The starting design was a 93-residue minibinder modeled against an ASCH domain-containing protein from Vampirovibrio. All structures and effects on binding described here were computed, and none was tested by experiment.

Target sequence, possibly one domain of the protein: MAKAINWPQVYRNEVLGEDEQGIHAAFRLGSLYYEHQFWVAGEVVDIRVNHLKVRRGEVVGDLKLCKVGELTAEDFAKHKSDINSVADAITFLSNTYAQPVDTDTVITVVYYKNHPLIAEEIEQADAPNDPHMVS

Starting binder sequence: MDEELKELLRKLVEYAKKHGLLYEDANGQPIYLDKNLNLYKVINGKTVKVAKFKSEQEAVEYLFQYFKEKYDDETIKRLIKSLKDFVEYLESQ

Here is the predicted structure of the unmutated complex.
Amino acid sequence: MAKAINWPQVYRNEVLGEDEQGIHAAFRLGSLYYEHQFWVAGEVVDIRVNHLKVRRGEVVGDLKLCKVGELTAEDFAKHKSDINSVADAITFLSNTYAQPVDTDTVITVVYYKNHPLIAEEIEQADAPNDPHMVS
Amino acid sequence: MDEELKELLRKLVEYAKKHGLLYEDANGQPIYLDKNLNLYKVINGKTVKVAKFKSEQEAVEYLFQYFKEKYDDETIKRLIKSLKDFVEYLESQ
């Protein structure tokens, strides 16, 4: 599967510890994802940590186009645990994209649920990687 | 690794010229390359045209330099793996 939702390394344990019933949210800068319908409801996607697939997920519902200041408590509850307010989202997005973000900054929100971990994914999660270096 | 990345970028640019292509870089920044080889990024929440390429080769060279300047070799190796999957997905459509 080519499309993905990627998370920084700091979220690895949270990504792998999430169950299949929860709905999760990722915040993306700007309107390009929304304009081009980059993620479509029902689509199976990679859930990646630091650009490596660690599990599978599925897009739930439509993309949401909004301003950062319009994020709701429900949106924060669905995001990884260190974002609990508009101020947190501003800090997170500013750092992630290395550019100014404020309450009027446009974002796209994608919602997804996890698929059950399969045996291969569980084995990878339990054993720290030996990177396979291809030369 | 450089030649592999260039070949993947050639395929992505070729696709973009036919259909437009939205790509998410290693930092999560959306990059859109349209059918006329205009490159767009999001700056301060706004879609901004940041380049126009005269040819597919010029676009490939720009994107190659962008990857080499922004990412270390370990990150590029991970990106190449995901780019291969993305190109295969695009080619299967």

The binder met the target with its strands and its third helix. From the strands, Leu22, Pro30, Tyr32, Val42 and Thr47 gathered around target Leu32, with some also reaching Tyr33, His36 or Phe38. Binder Glu24 formed a salt bridge with target Arg28, and the binder backbone hydrogen-bonded to target Tyr33, His51 and Gln99. On helix 3, Arg78 bonded to the backbone of target Asn50, Asp85 lay near the like-charged target Asp46, and Phe86 and Tyr89 rested against the target's N-terminal residues.

Each candidate was made by editing the template, the best binder up to that point.

## Candidate 1

The edits Glu24→Ile, Gln29→Asn and Tyr32→His were predicted to weaken binding greatly. In the template, these strand positions supplied the salt bridge to target Arg28 and packing against target Tyr33, Tyr97, Leu32 and His36. Isoleucine cannot form a salt bridge, which may have contributed, but the candidate could not be placed reliably on the target and no single edit could be blamed.

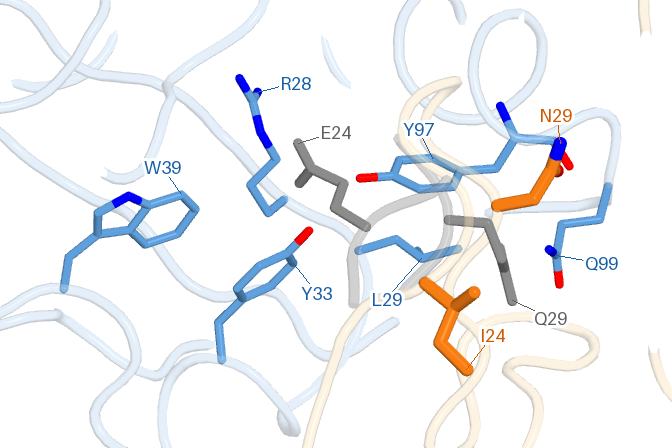
Gln29→Asn and Glu24→Ile near target Arg28, Tyr33 and Tyr97, with old side chains in gray, new ones in orange and target residues in blue. Here and below, any dashes link polar atoms that lie close in one sampled model; the text follows the consensus of the predictions, so the two can differ.

## Candidate 2

Tyr32→Asn, Thr47→Asn and Tyr89→Val gave a large predicted loss. Binder Tyr32 and Thr47 had both lain against target Leu32, and Tyr89 against target Ala2 and Lys3. The new binding mode was too uncertain to assign contacts, although two polar amides would plausibly cover a leucine poorly.

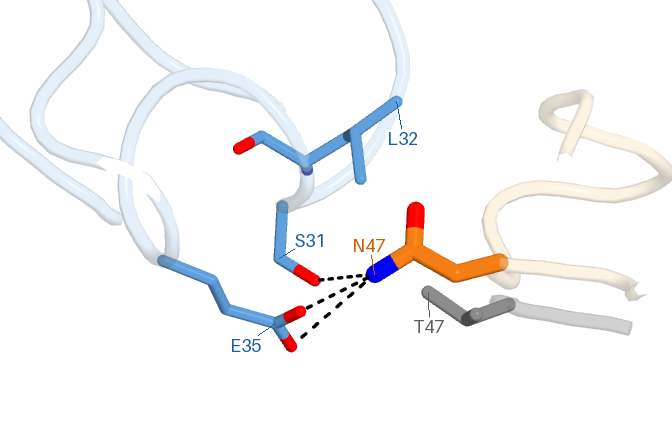
Thr47→Asn beside target Ser31, Leu32 and Glu35.

## Candidate 3

With Val42→Ser and Asn44→Gly, the design was superior by the score. On strand 3, Val42 had contacted target Leu29, Gly30 and Leu32, of which serine retained only Leu29. Both positions kept their backbone hydrogen bonds to target Gln99. Since no contact was added, the benefit may have come from glycine letting the loop turn with less strain. Both edits were carried forward.

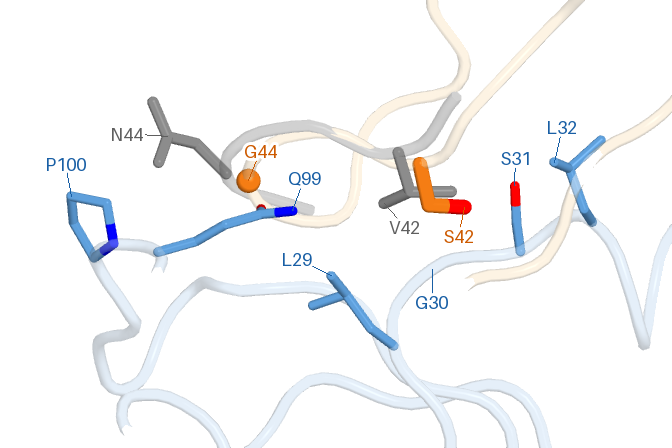
Val42→Ser and Asn44→Gly near target Leu29, Leu32 and Gln99.

## Candidate 4

Arg78→Asn was predicted to stabilize the complex. In the current template, this helix 3 arginine only grazed target Asn50 and His51. Asparagine hydrogen-bonded to the Asn50 backbone and settled against His51 and Leu52, suggesting that a short amide fitted this site better. Elsewhere, binder Tyr23 gained a bond to target His51, and binder Glu24 exchanged its bond to target Tyr33 for one to the Asn6 backbone. This candidate became the template.

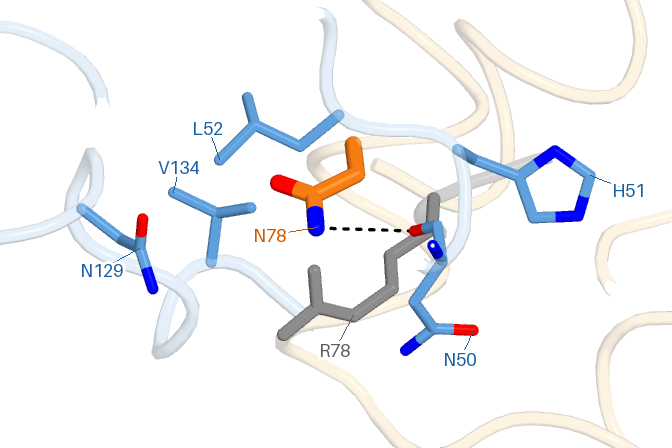
Arg78→Asn beside target Asn50, His51 and Leu52.

## Candidate 5

The Tyr89→Ile candidate was inferior by the score. Near the end of helix 3, tyrosine had touched target Ala2, whereas isoleucine reached both Met1 and Ala2. That added contact apparently did not compensate for removing the aromatic ring or for changes farther away, where binder Glu24 lost its packing against target Trp39.

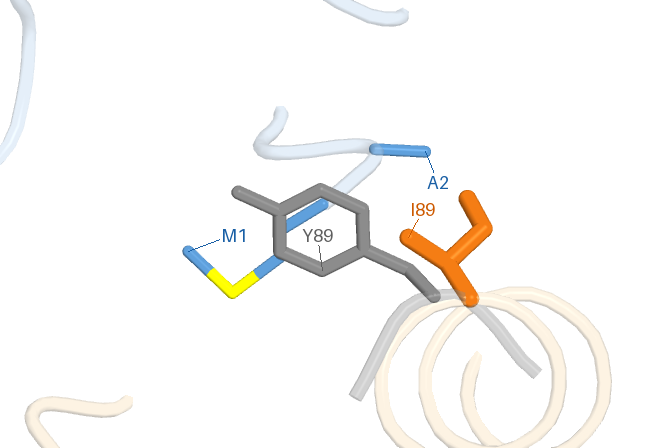
Tyr89→Ile beside target Met1 and Ala2.

## Candidate 6

Gly44→Asn, which restored the starting residue, was predicted to weaken binding. The loop's backbone bond to target Gln99 persisted, but binder Leu22 lost contact with target Leu32. This reversal isolated one edit of candidate 3 and supported a role for glycine itself, perhaps through its wider range of backbone conformations.

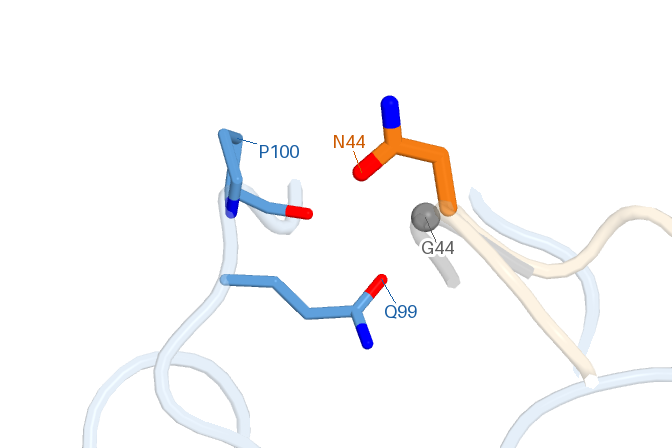
Gly44→Asn near target Gln99 and Pro100.

## Candidate 7

Together, Asp25→Ser, Ile43→His and Gly45→Val were predicted to destabilize the complex severely. All three original residues had made only marginal contact with the target. Valine now packed against target Val106, while binder Tyr23 and Glu24 lost their bonds to target His51 and Asn6, respectively. A branched residue in place of a loop glycine may have shifted the binder, but its effect was not isolated.

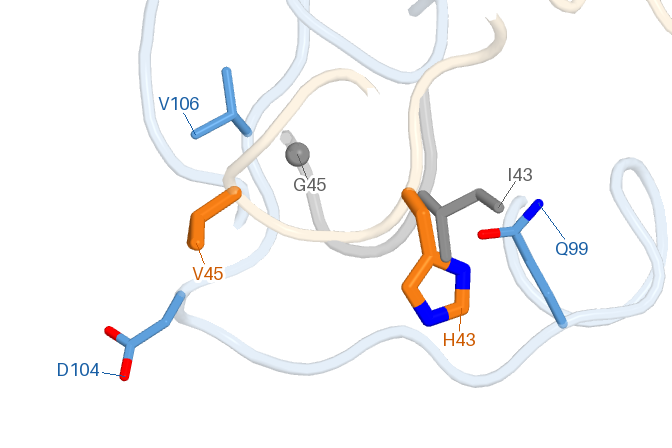
Gly45→Val and Ile43→His near target Gln99, Asp104 and Val106, with the old binder superimposed on the new pose.

## Candidate 8

Thr75→Ile produced a predicted loss. On helix 3, threonine had both packed against and hydrogen-bonded to target Asn50, which isoleucine scarcely reached. Both side chains are β-branched, so the missing hydroxyl was a likely cause at this polar site.

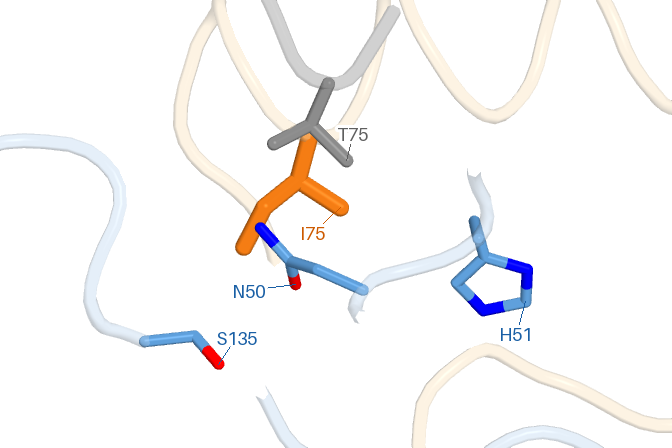
Thr75→Ile near target Asn50, His51 and Ser135.

## Candidate 9

Pro30→Met was far inferior by the score. Methionine kept the strand 2 contacts with target Leu32 and Tyr33, reached Phe38 and added a backbone bond to Tyr33. However, binder Leu22 lost its own packing against Leu32 and Tyr33. The longer side chain may have displaced its neighbor, and the rigidity of proline may also have mattered.

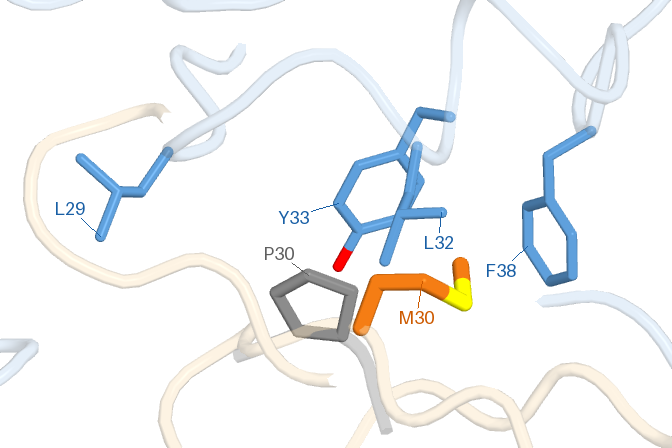
Pro30→Met among target Leu29, Leu32, Tyr33 and Phe38.

## Candidate 10

Asn78→Phe was predicted to weaken binding. The ring still lay against target Leu52, but the hydrogen bond to the Asn50 backbone and the packing against His51 disappeared. As in candidate 4, the position appeared to suit a compact hydrogen-bond donor better than a large side chain.

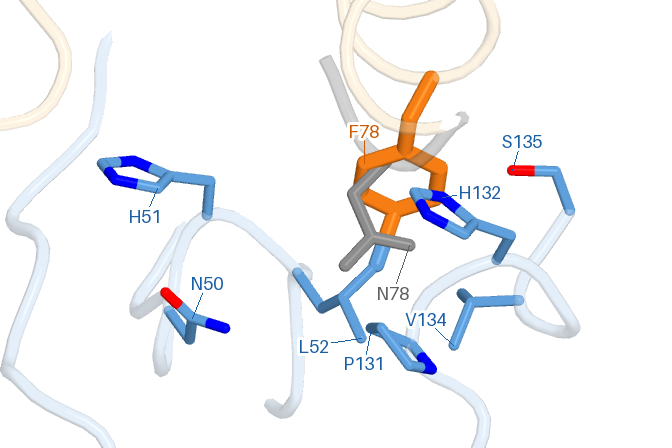
Asn78→Phe near target Asn50, His51, Leu52 and Val134.

## Candidate 11

Glu24→Phe left predicted binding essentially unchanged. On strand 1, glutamate had paired with target Arg28, hydrogen-bonded to Asn6 and contacted Ile5, Tyr33 and Trp39. Phenylalanine instead packed against target Ala4, Tyr33, Phe38 and His51. Nonpolar contact in these aromatic surroundings seemed to offset the lost polar interactions. The template kept Glu24.

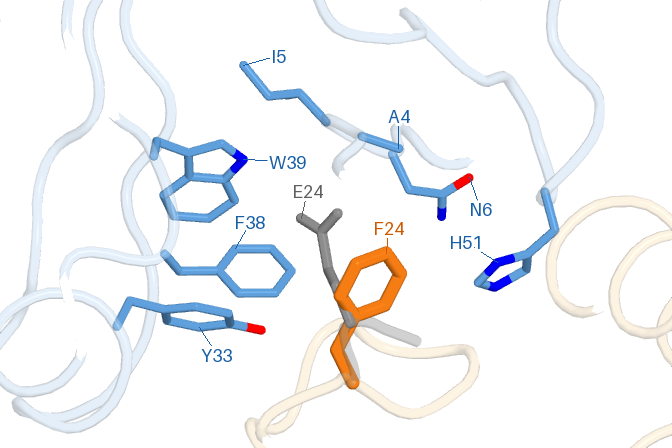
Glu24→Phe among target Ala4, Asn6, Tyr33, Phe38 and His51.

## Candidate 12

The combination of Tyr32→Arg, Glu74→Gln and Lys77→Arg gave a predicted loss. Arg32 preserved the contacts with target Leu32 and His36 and added a hydrogen bond to His36. Binder position 74 remained peripheral, and position 77 had no consistent partner. A flexible, charged chain may have covered Leu32 less well than a ring, although the edits were not separated.

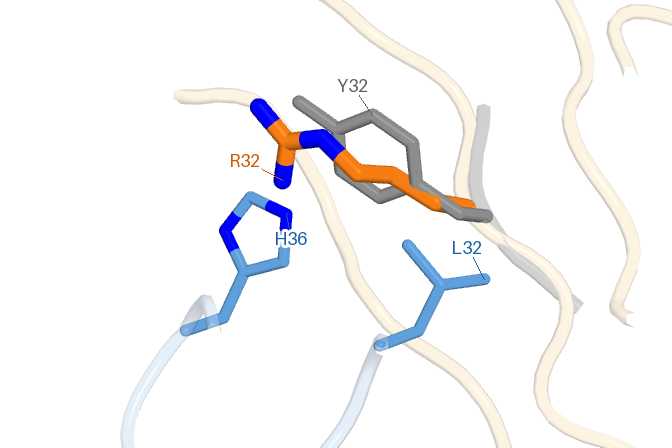
Tyr32→Arg beside target Leu32 and His36.

## Candidate 13

Asp85→Asn was predicted to destabilize the complex. The edit removed a negative charge on helix 3 close to target Asp46, and asparagine found no lasting contact of its own. Relieving that repulsion would ordinarily be expected to help, so the local contacts did not explain the result.

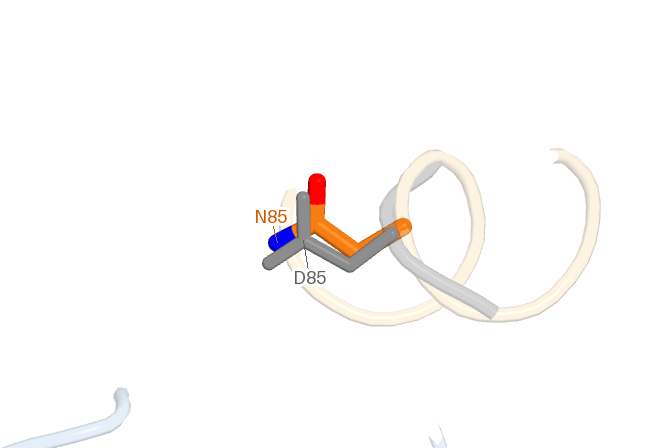
Asp85→Asn, with no target residue near enough to be drawn.

## Candidate 14

With Asn78→Asp and Phe86→Leu, the design was inferior by the score. Leucine maintained the contact with target Ala2, whereas aspartate retained only target Leu52. Unlike asparagine, a charged aspartate side chain cannot donate a hydrogen bond, which could account for the lost bond to the Asn50 backbone. A contribution from Leu86 could not be excluded.

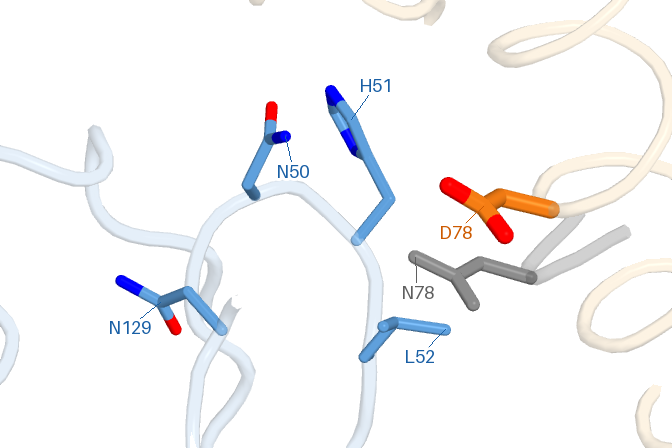
Asn78→Asp beside target Asn50, His51 and Leu52.

## Candidate 15

Ile43→Asn was predicted to weaken binding. Both residues merely brushed target Gln99, so direct contact offered no explanation. Isoleucine favors β-strands more than asparagine does, and it may have steadied strand 3 between binder Ser42 and Gly44, whose backbones bonded to Gln99.

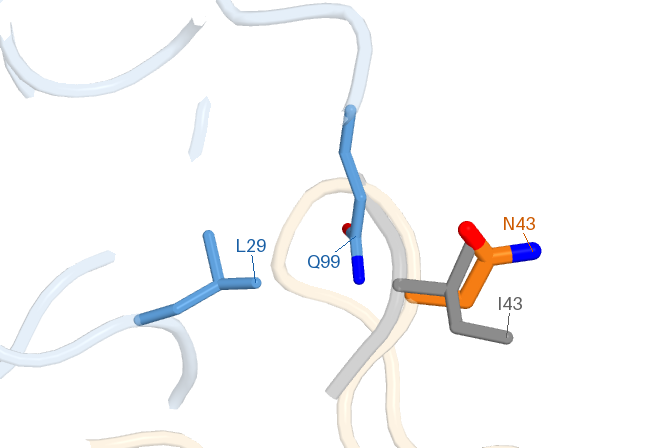
Ile43→Asn near target Leu29 and Gln99.

## Candidate 16

The binder edits Met1→Tyr and Ile43→Gln resulted in a predicted loss. Position 1 had no persistent target contact before or after, and position 43 stayed at the fringe of target Gln99. The result was consistent with a structural role for Ile43, without establishing one.

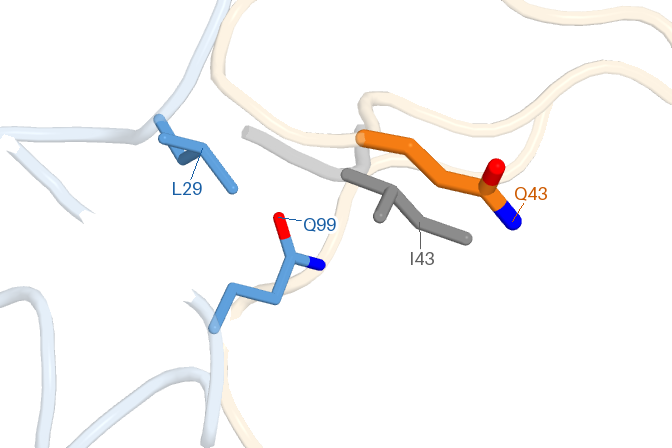
Ile43→Gln near target Leu29 and Gln99.

## Candidate 17

Tyr71→Leu was predicted to strengthen binding. The loop tyrosine had packed against and hydrogen-bonded to target His51, which leucine hardly touched. Binder Ser82 gained a bond to the His51 backbone, and binder Gln29 gained packing against target Leu29, so the smaller residue may have let the binder seat differently. The bonds from binder Tyr23 to His51 and from Glu24 to target Asn6 were lost, as in many inferior candidates, suggesting that their loss alone had not decided those outcomes. Leu71 entered the template.

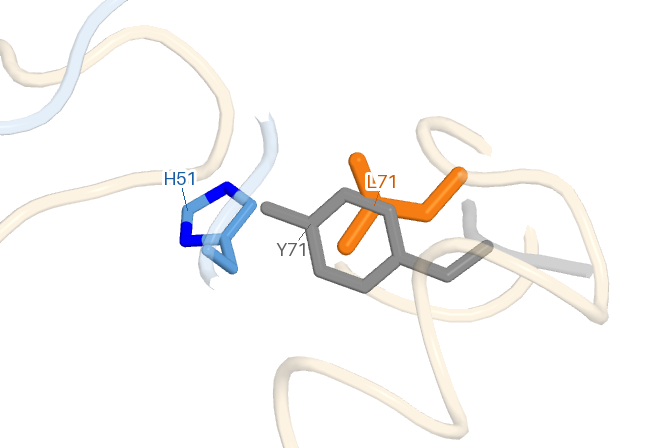
Tyr71→Leu beside target His51.

## Candidate 18

Asn27→Leu, Ser82→Ala and Asp85→Met yielded a predicted gain. Loop residue 27 still lay against target Tyr97, now offering the ring a nonpolar surface. Ala82 gave up the bond to the target His51 backbone, while Met85 reached target Met1, where the template's aspartate had lacked a stable partner. Added hydrophobic contact was a plausible cause, but no edit could be credited alone. All three were retained.

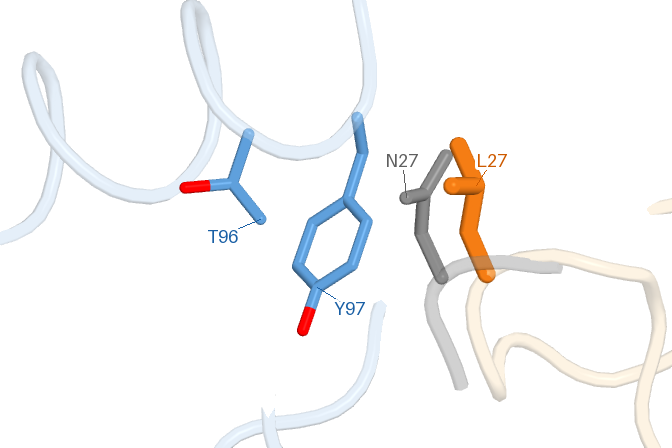
Asn27→Leu beside target Thr96 and Tyr97.

## Final design and target preferences

Candidate 18 was the best design overall, far superior to the start by the score, and its interface was modeled with confidence. It carried Asn27→Leu, Val42→Ser, Asn44→Gly, Tyr71→Leu, Arg78→Asn, Ser82→Ala and Asp85→Met.

Final binder sequence: MDEELKELLRKLVEYAKKHGLLYEDALGQPIYLDKNLNLYKSIGGKTVKVAKFKSEQEAVEYLFQYFKEKLDDETIKNLIKALKMFVEYLESQ

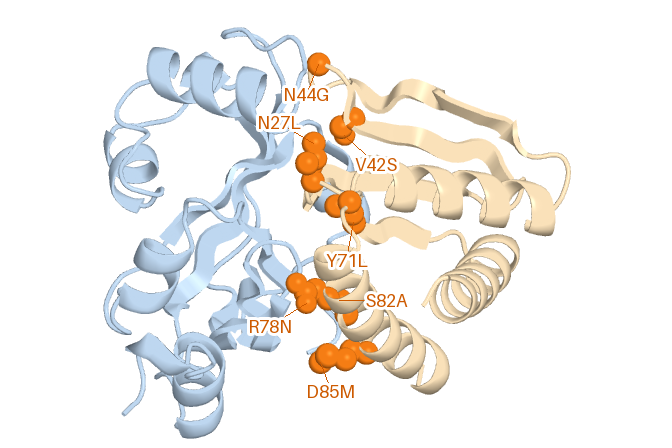
The final complex, with the target in pale blue, the binder in pale orange and side chains that differ from the start as orange spheres.

The predictions favored a closely fitted, largely nonpolar cover for target Leu32, Tyr33, His36 and Phe38, supplied by binder Leu22, Pro30, Tyr32 and Thr47. Around it, the backbones of binder Ala26 and Gly28 bonded to target His51 and Tyr33, respectively, and binder Gln29 bonded to target Leu29 and Tyr97. Small residues were favored at binder positions 42 and 44, which held target Gln99, with the clearest evidence for Gly44.

Near target Asn50 and His51, the predictions favored short, neutral, polar side chains at binder positions 75 and 78, and leucine over tyrosine at 71. Asn78 kept its packing in the final model, though not its hydrogen bond. Hydrophobic or aromatic residues at 85, 86 and 89 covered the target's N-terminus, and Leu27 met target Tyr97, although Leu27 and Met85 were assessed only in combination. Position 24 accepted either phenylalanine or glutamate, which ultimately paired with target Arg48.

The predictions disfavored methionine at binder position 30, asparagine at 43, 44 or 85, isoleucine at 75 or 89, and bulky residues at 78. Replacing Tyr32 or Gly45, or placing an acid at 78, was also disfavored, but only alongside other edits. Overall, an added local contact was often insufficient, and the predictions favored preserving the packing around target Leu32 and Tyr33.